Substitutions in a minibinder against a Mucorales glutaredoxin domain-containing protein

The target is a glutaredoxin domain-containing protein from Mucorales: MSVVTSGVKELVKKFIAENKVAVFSKTYCGFSIRAKDLLDDLNVDYKTIELNEHPEGGSIQDYLTEFTKQSTVPNIFINQQHIGGNSDLQAAHSSGKLAKLLKKD

The starting binder is: MSEEFRREVERIFREAGLEDERKREKMRELYARLGVKDEQDVRDMFWDYETAEEMERLYRRNGGAKLPGFDEDVWQAMRDMYQYFKNQ

In silico complex, binder last:
Amino acid sequence: MSVVTSGVKELVKKFIAENKVAVFSKTYCGFSIRAKDLLDDLNVDYKTIELNEHPEGGSIQDYLTEFTKQSTVPNIFINQQHIGGNSDLQAAHSSGKLAKLLKKD
Amino acid sequence: MSEEFRREVERIFREAGLEDERKREKMRELYARLGVKDEQDVRDMFWDYETAEEMERLYRRNGGAKLPGFDEDVWQAMRDMYQYFKNQ
């Protein structure tokens, strides 16, 4: 059982607040790779925390599950709004919603 | 690596026909570096691709050269394991 400290909560909130496009991912995860590939293709400036390489990755993922009700990676936020995972990002792209989100400051 | 996960990995190598001990050792080192800890994590490396070529392209494009332990022996092992999981 991972313990979610106040430090982990603050780390996650800060990462989301400081980065227009914030992606929690794992380096080996195909869905995470596909999401990052789309963002790369769109020349989007995004930041990642790779949970498999982070010392508190398990606790971060547990907090994200509590915070968003999504336990999976990728776990994506744009303009501090929870977008969801890869399927949600792809759908937002296909509908034109992603382009609108990226134009907003 | 847990003892249970190590046994699962050895079974997967055997079933995939990955008999070369050097390649097996490099795959174990890769799993340790990437934090792969159970069979689901292993499957997640291969699951979401239509071809081994697509898998390799995406890994290379997303910083595969920056992922520790990806050399030609590892790529050959990755392709063999892709075929195993695809045929499941």

All structures and effects on binding here are computed, not measured.

Trial 1. Is changing the binder's Gly64 to Phe expected to strengthen, weaken or preserve binding?

Result: Strengthen, by this estimate. The loop glycine has no steady target contact, whereas the phenyl ring rests against target Thr27 and Tyr28, probably burying more surface. This variant becomes the parent, the best design so far and the basis for further substitutions.

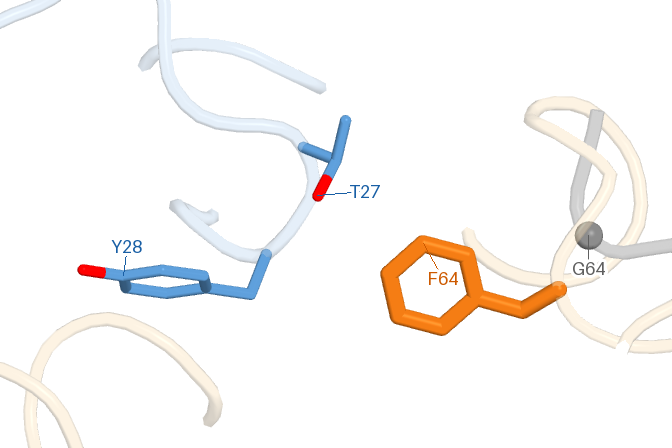
Gly64 to Phe with target Thr27 and Tyr28; the old side chain is gray, the new one orange and the target residues blue. Only one of the repeated predictions is pictured each time, with dashes for its possible hydrogen bonds; some don't hold up in repeat predictions, and the text doesn't count them.

Trial 2. Does Leu34 to Ser strengthen predicted binding?

Result: No, predicted binding gets weaker. This helix 2 position keeps its backbone hydrogen bond to target Asn52 but stops packing against target Tyr28, and other contacts rearrange. Serine seems too small and polar to cover the ring.

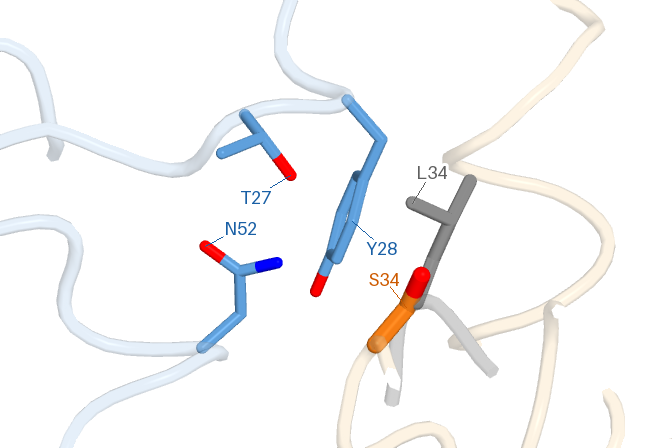
Leu34 to Ser, with target Thr27, Tyr28 and Asn52.

Trial 3. Is Leu58 to Lys a predicted upgrade?

Result: No, a large downgrade. Leucine in helix 4 lies against target Ile33 and Asp37, and with lysine the binder cannot be placed confidently. Despite the nearby acid, the site may need nonpolar packing more than a charge.

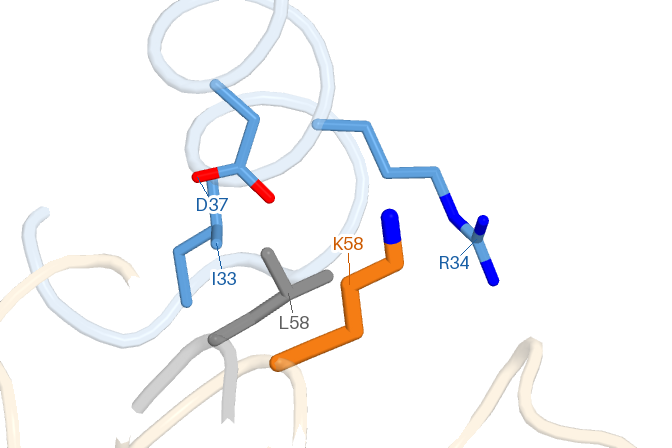
Leu58 to Lys, with target Ile33, Arg34 and Asp37.

Trial 4. What is your best estimate: does Gly35 to Trp strengthen, weaken or preserve binding?

Result: It weakens predicted binding. The loop glycine only grazes target Tyr28, and the variant has no reliable pose. The loop may lack room for tryptophan or need glycine's backbone freedom.

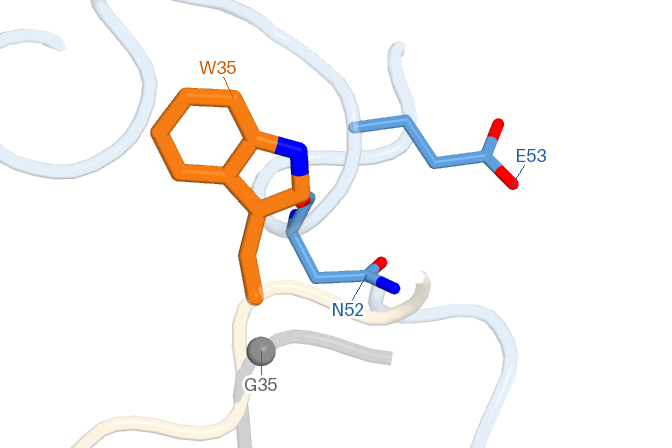
Gly35 to Trp, with target Asn52 and Glu53.

Trial 5. Does Asn62 to Gln strengthen modelled binding?

Result: Yes, modelled binding is much stronger. Both amides pack against target Ile33 from helix 4, but glutamine, one methylene longer, also hydrogen-bonds to target Lys36. That reach may explain the gain, even as binder Phe64 loses contact with target Tyr28. Gln62 joins the parent.

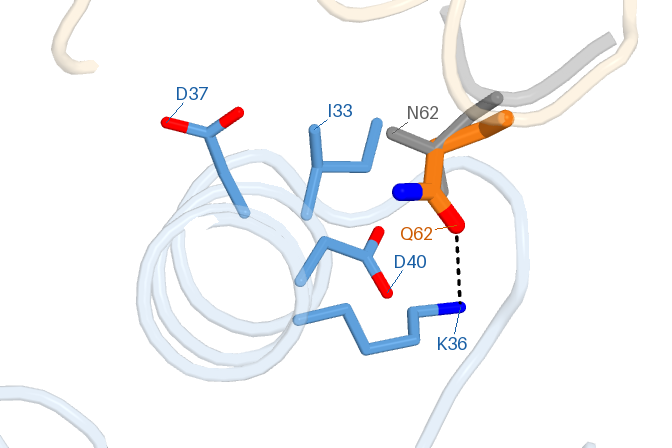
Asn62 to Gln, with target Ile33, Lys36, Asp37 and Asp40.

Trial 6. Is Tyr59 to Phe expected to be an upgrade?

Result: No, more of a predicted sidegrade. The helix 4 ring still meets target Ile33 but loses its hydrogen bond to the backbone of target Tyr28. A salt bridge from binder Arg61 to target Asp40 also goes. Neither appears essential, though the parent keeps tyrosine.

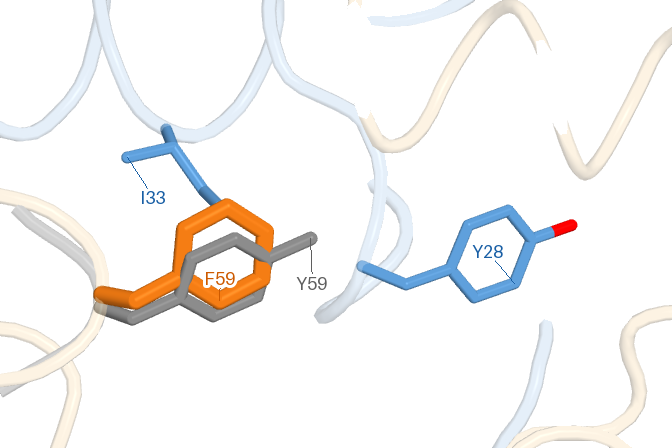
Tyr59 to Phe, with target Tyr28 and Ile33.

Trial 7. Would you expect Glu54 to Leu with Arg61 to Asp to strengthen, weaken or preserve binding?

Result: Weaken greatly, by this estimate. In the parent's helix 4, Glu54 pairs with target Arg34, and Arg61 with target Asp37, Asp40 and Asp41. The variant has no dependable pose. Removing one charge and reversing the other probably spoils this complementarity, but their effects cannot be separated.

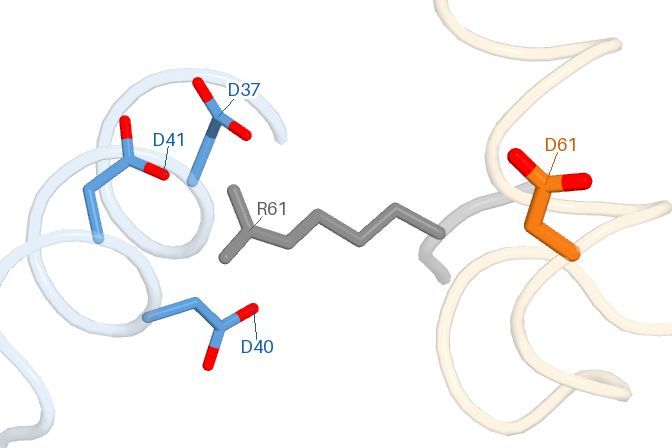
Arg61 to Asp, with the variant laid onto the earlier design's pose beside target Asp37, Asp40 and Asp41.

Trial 8. Does the binder's Asp41 to Val strengthen predicted binding?

Result: No, predicted binding gets far weaker. This helix 3 aspartate both touches and hydrogen-bonds to target Tyr28. Valine's side chain cannot make that bond, which may be why no convincing complex emerges.

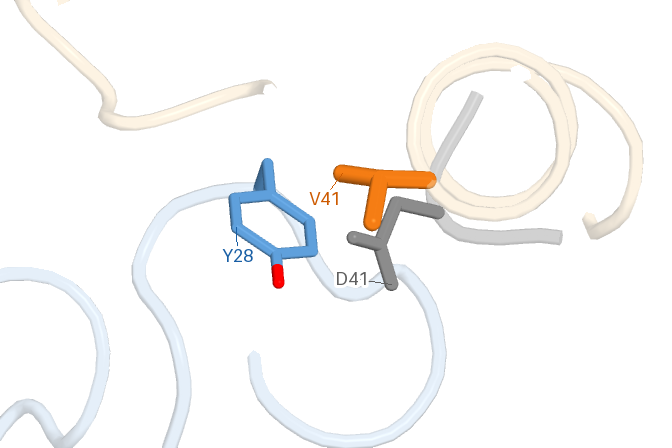
Binder Asp41 to Val, with target Tyr28.

Trial 9. Is Glu54 to Tyr a computed upgrade?

Result: No, a steep downgrade. Tyrosine lies against target Arg34 and Asp37 and hydrogen-bonds to the latter, but the salt bridge to Arg34 is gone. The binder shifts, its Asp41 and Asp44 now pairing with target Lys26. These new contacts apparently cannot replace the original charge pair and fit.

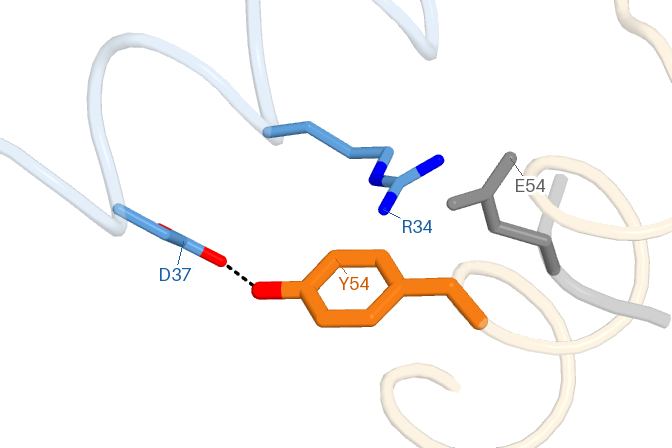
Glu54 to Tyr, with the old binder laid onto the new pose beside target Arg34 and Asp37.

Trial 10. By your estimate, does Tyr59 to Glu strengthen, weaken or preserve binding?

Result: It sharply weakens predicted binding. The ring that covers target Ile33 gives way to a charge, and the binder's placement becomes uncertain. Since phenylalanine is tolerated here, the ring probably matters more than the hydroxyl's hydrogen bond.

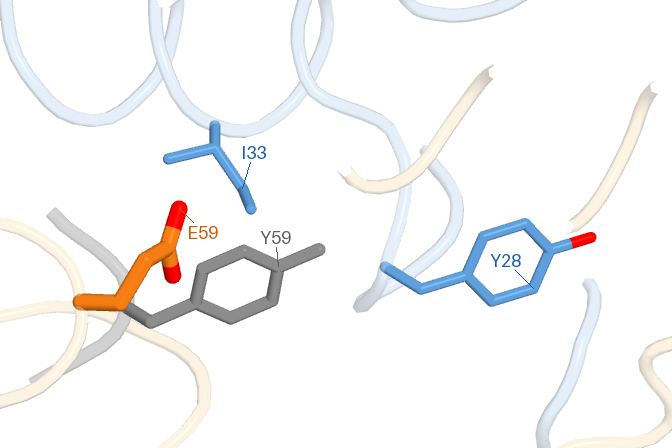
Tyr59 to Glu, with the variant laid onto the earlier design's pose beside target Tyr28 and Ile33.

Trial 11. Do Leu34 to Ile and Met45 to Phe together strengthen computed binding?

Result: No, computed binding gets much weaker. Leu34 and Met45 meet target Tyr28 from helices 2 and 3, and the variant yields no trustworthy pose. Both replacements are hydrophobic, so shape is a likely problem, though neither can be blamed alone.

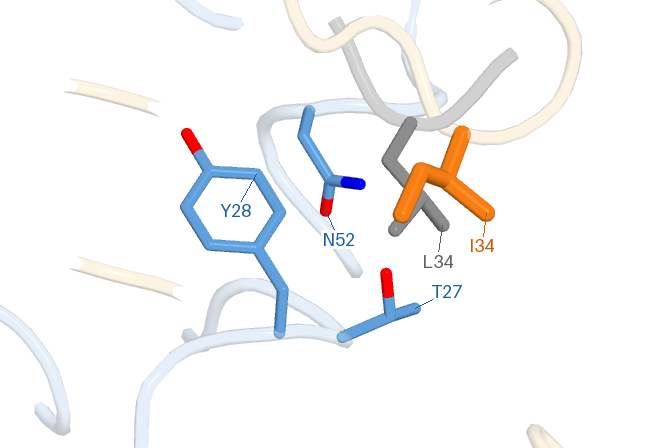
Leu34 to Ile, with target Thr27, Tyr28 and Asn52.

Trial 12. Is Asp48 to Asn with Leu58 to Ile a predicted upgrade?

Result: No, a major downgrade. Loop residue 48 keeps its contact with target Phe31 and its backbone hydrogen bond to target Arg34, but loses the salt bridge to that arginine. Residue 58 still touches target Ile33 but no longer Asp37, and binder Tyr59 loses contact with Ile33. Lost charge, altered packing or both could be responsible.

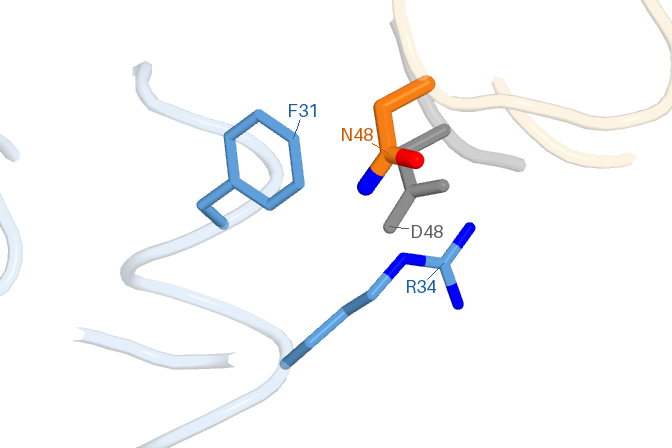
Asp48 to Asn, with target Phe31 and Arg34.

Trial 13. Are Trp47 to Ala and Asp48 to Gly together likely to strengthen, weaken or preserve binding?

Result: Strengthen, by this estimate. Alanine, like tryptophan, touches target Phe31 from the loop. Glycine keeps the backbone hydrogen bond to target Arg34 while giving up the salt bridge and its own Phe31 contact. Binder Lys37 also no longer sits near the like charge of target Lys26, but that happens in trials 9 and 12 too, so the contacts do not readily explain the gain. Both substitutions enter the parent.

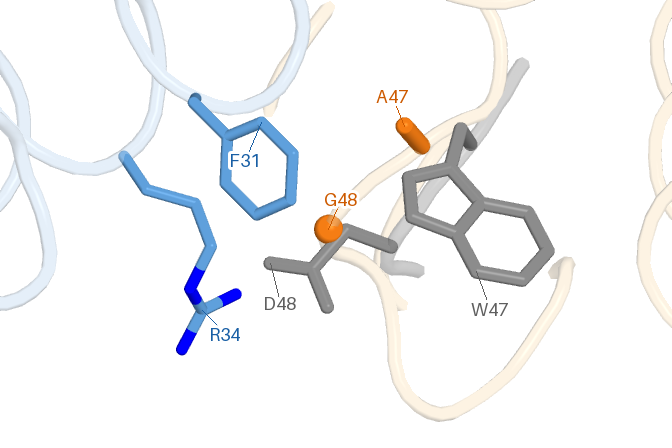
Trp47 to Ala and Asp48 to Gly, with target Phe31 and Arg34.

Trial 14. Does Tyr49 to Asp with Gln62 to Arg strengthen predicted binding?

Result: No, predicted binding gets far weaker. Loop residue 49 stops covering target Gly30 and merely brushes Phe31. Arg62 stays against target Ile33 and pairs with Asp37 and Asp40, but approaches the target's positive Lys36. Target Arg34 loses its bonds to binder Gly48 and Glu54, pairing with Glu50 instead. Either substitution could contribute to the decline.

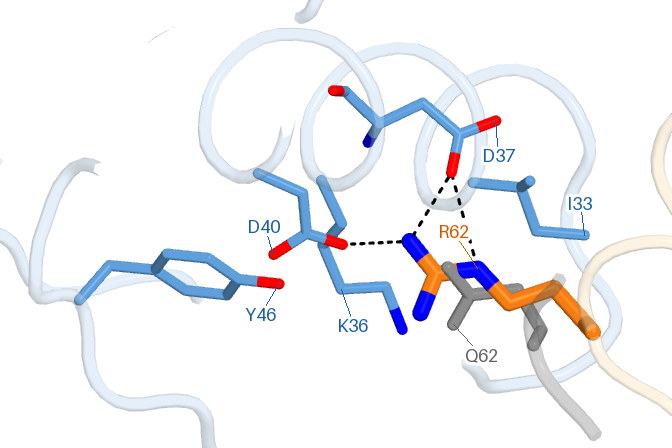
Gln62 to Arg, with target Ile33, Lys36, Asp37, Asp40 and Tyr46.

Trial 15. Is Gln62 to Leu with Phe64 to Asp a modelled upgrade?

Result: No, a large downgrade. Residue 62 leaves target Ile33 and only skims Thr27, while residue 64 loses its hold on that threonine. The pose moves, and binder Asp41 parts from target Tyr28. Lost packing plausibly unseats the binder, though neither substitution is tested alone.

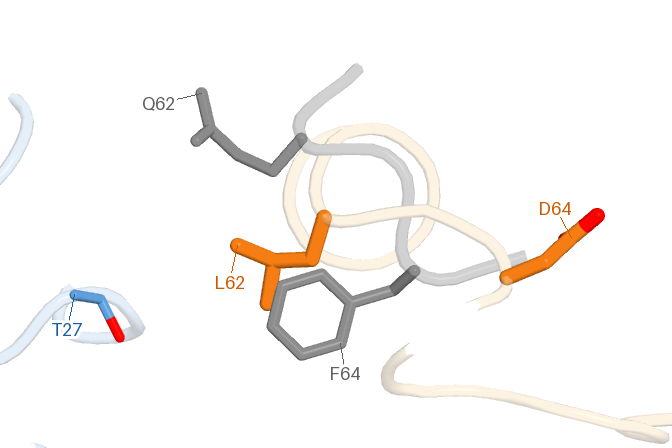
Gln62 to Leu and Phe64 to Asp, with the old binder laid onto the new pose beside target Thr27.

Trial 16. Would you estimate that Gly48 to Ala strengthens, weakens or preserves binding?

Result: Preserves it, by this estimate. Alanine retains the backbone hydrogen bond to target Arg34 and adds contact with target Gly30 and Phe31, without evident benefit. The parent keeps glycine.

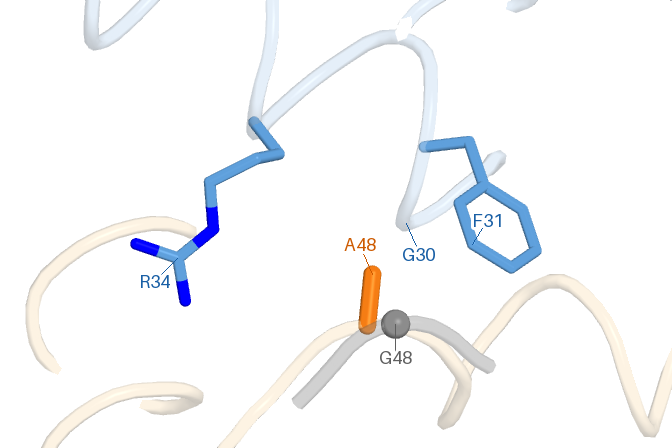
Gly48 to Ala, with target Gly30, Phe31 and Arg34.

The best design overall comes from trial 13 and is predicted to bind far better than the start. It carries Trp47 to Ala, Asp48 to Gly, Asn62 to Gln and Gly64 to Phe: MSEEFRREVERIFREAGLEDERKREKMRELYARLGVKDEQDVRDMFAGYETAEEMERLYRRQGFAKLPGFDEDVWQAMRDMYQYFKNQ

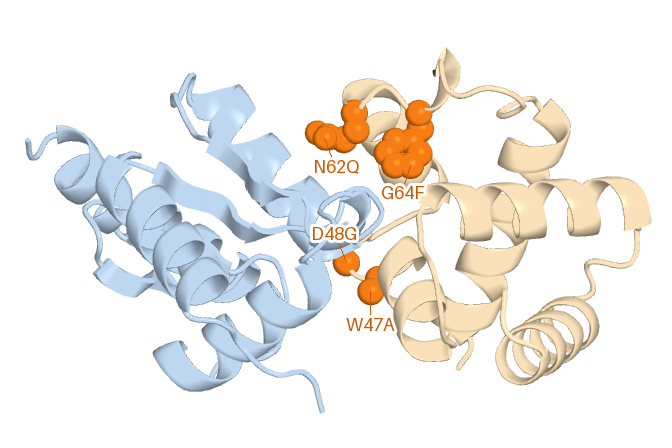
The final complex, with the target pale blue, the binder pale orange and side chains that differ from the start as orange spheres.

The predictions favor a binder that surrounds target Tyr28 with well-fitted nonpolar side chains, here Leu34, Val36 and Met45, and a hydrogen-bonding Asp41. Nearby, they favor Phe64 against target Thr27. Small residues at binder positions 47 and 48 work well together, with the backbone at 48 bonding to target Arg34 and neighbouring Tyr49 covering target Gly30.

Along binder helix 4, they favor an acid at 54 for target Arg34, leucine at 58, an aromatic ring at 59 and glutamine at 62, the last two against target Ile33. Binder Arg61 complements the target's acidic patch, although it is never tested alone. The predictions argue against lysine at 58, glutamate at 59, tryptophan at 35, disturbing the cluster around target Tyr28, and trading the Glu54 salt bridge for contacts elsewhere.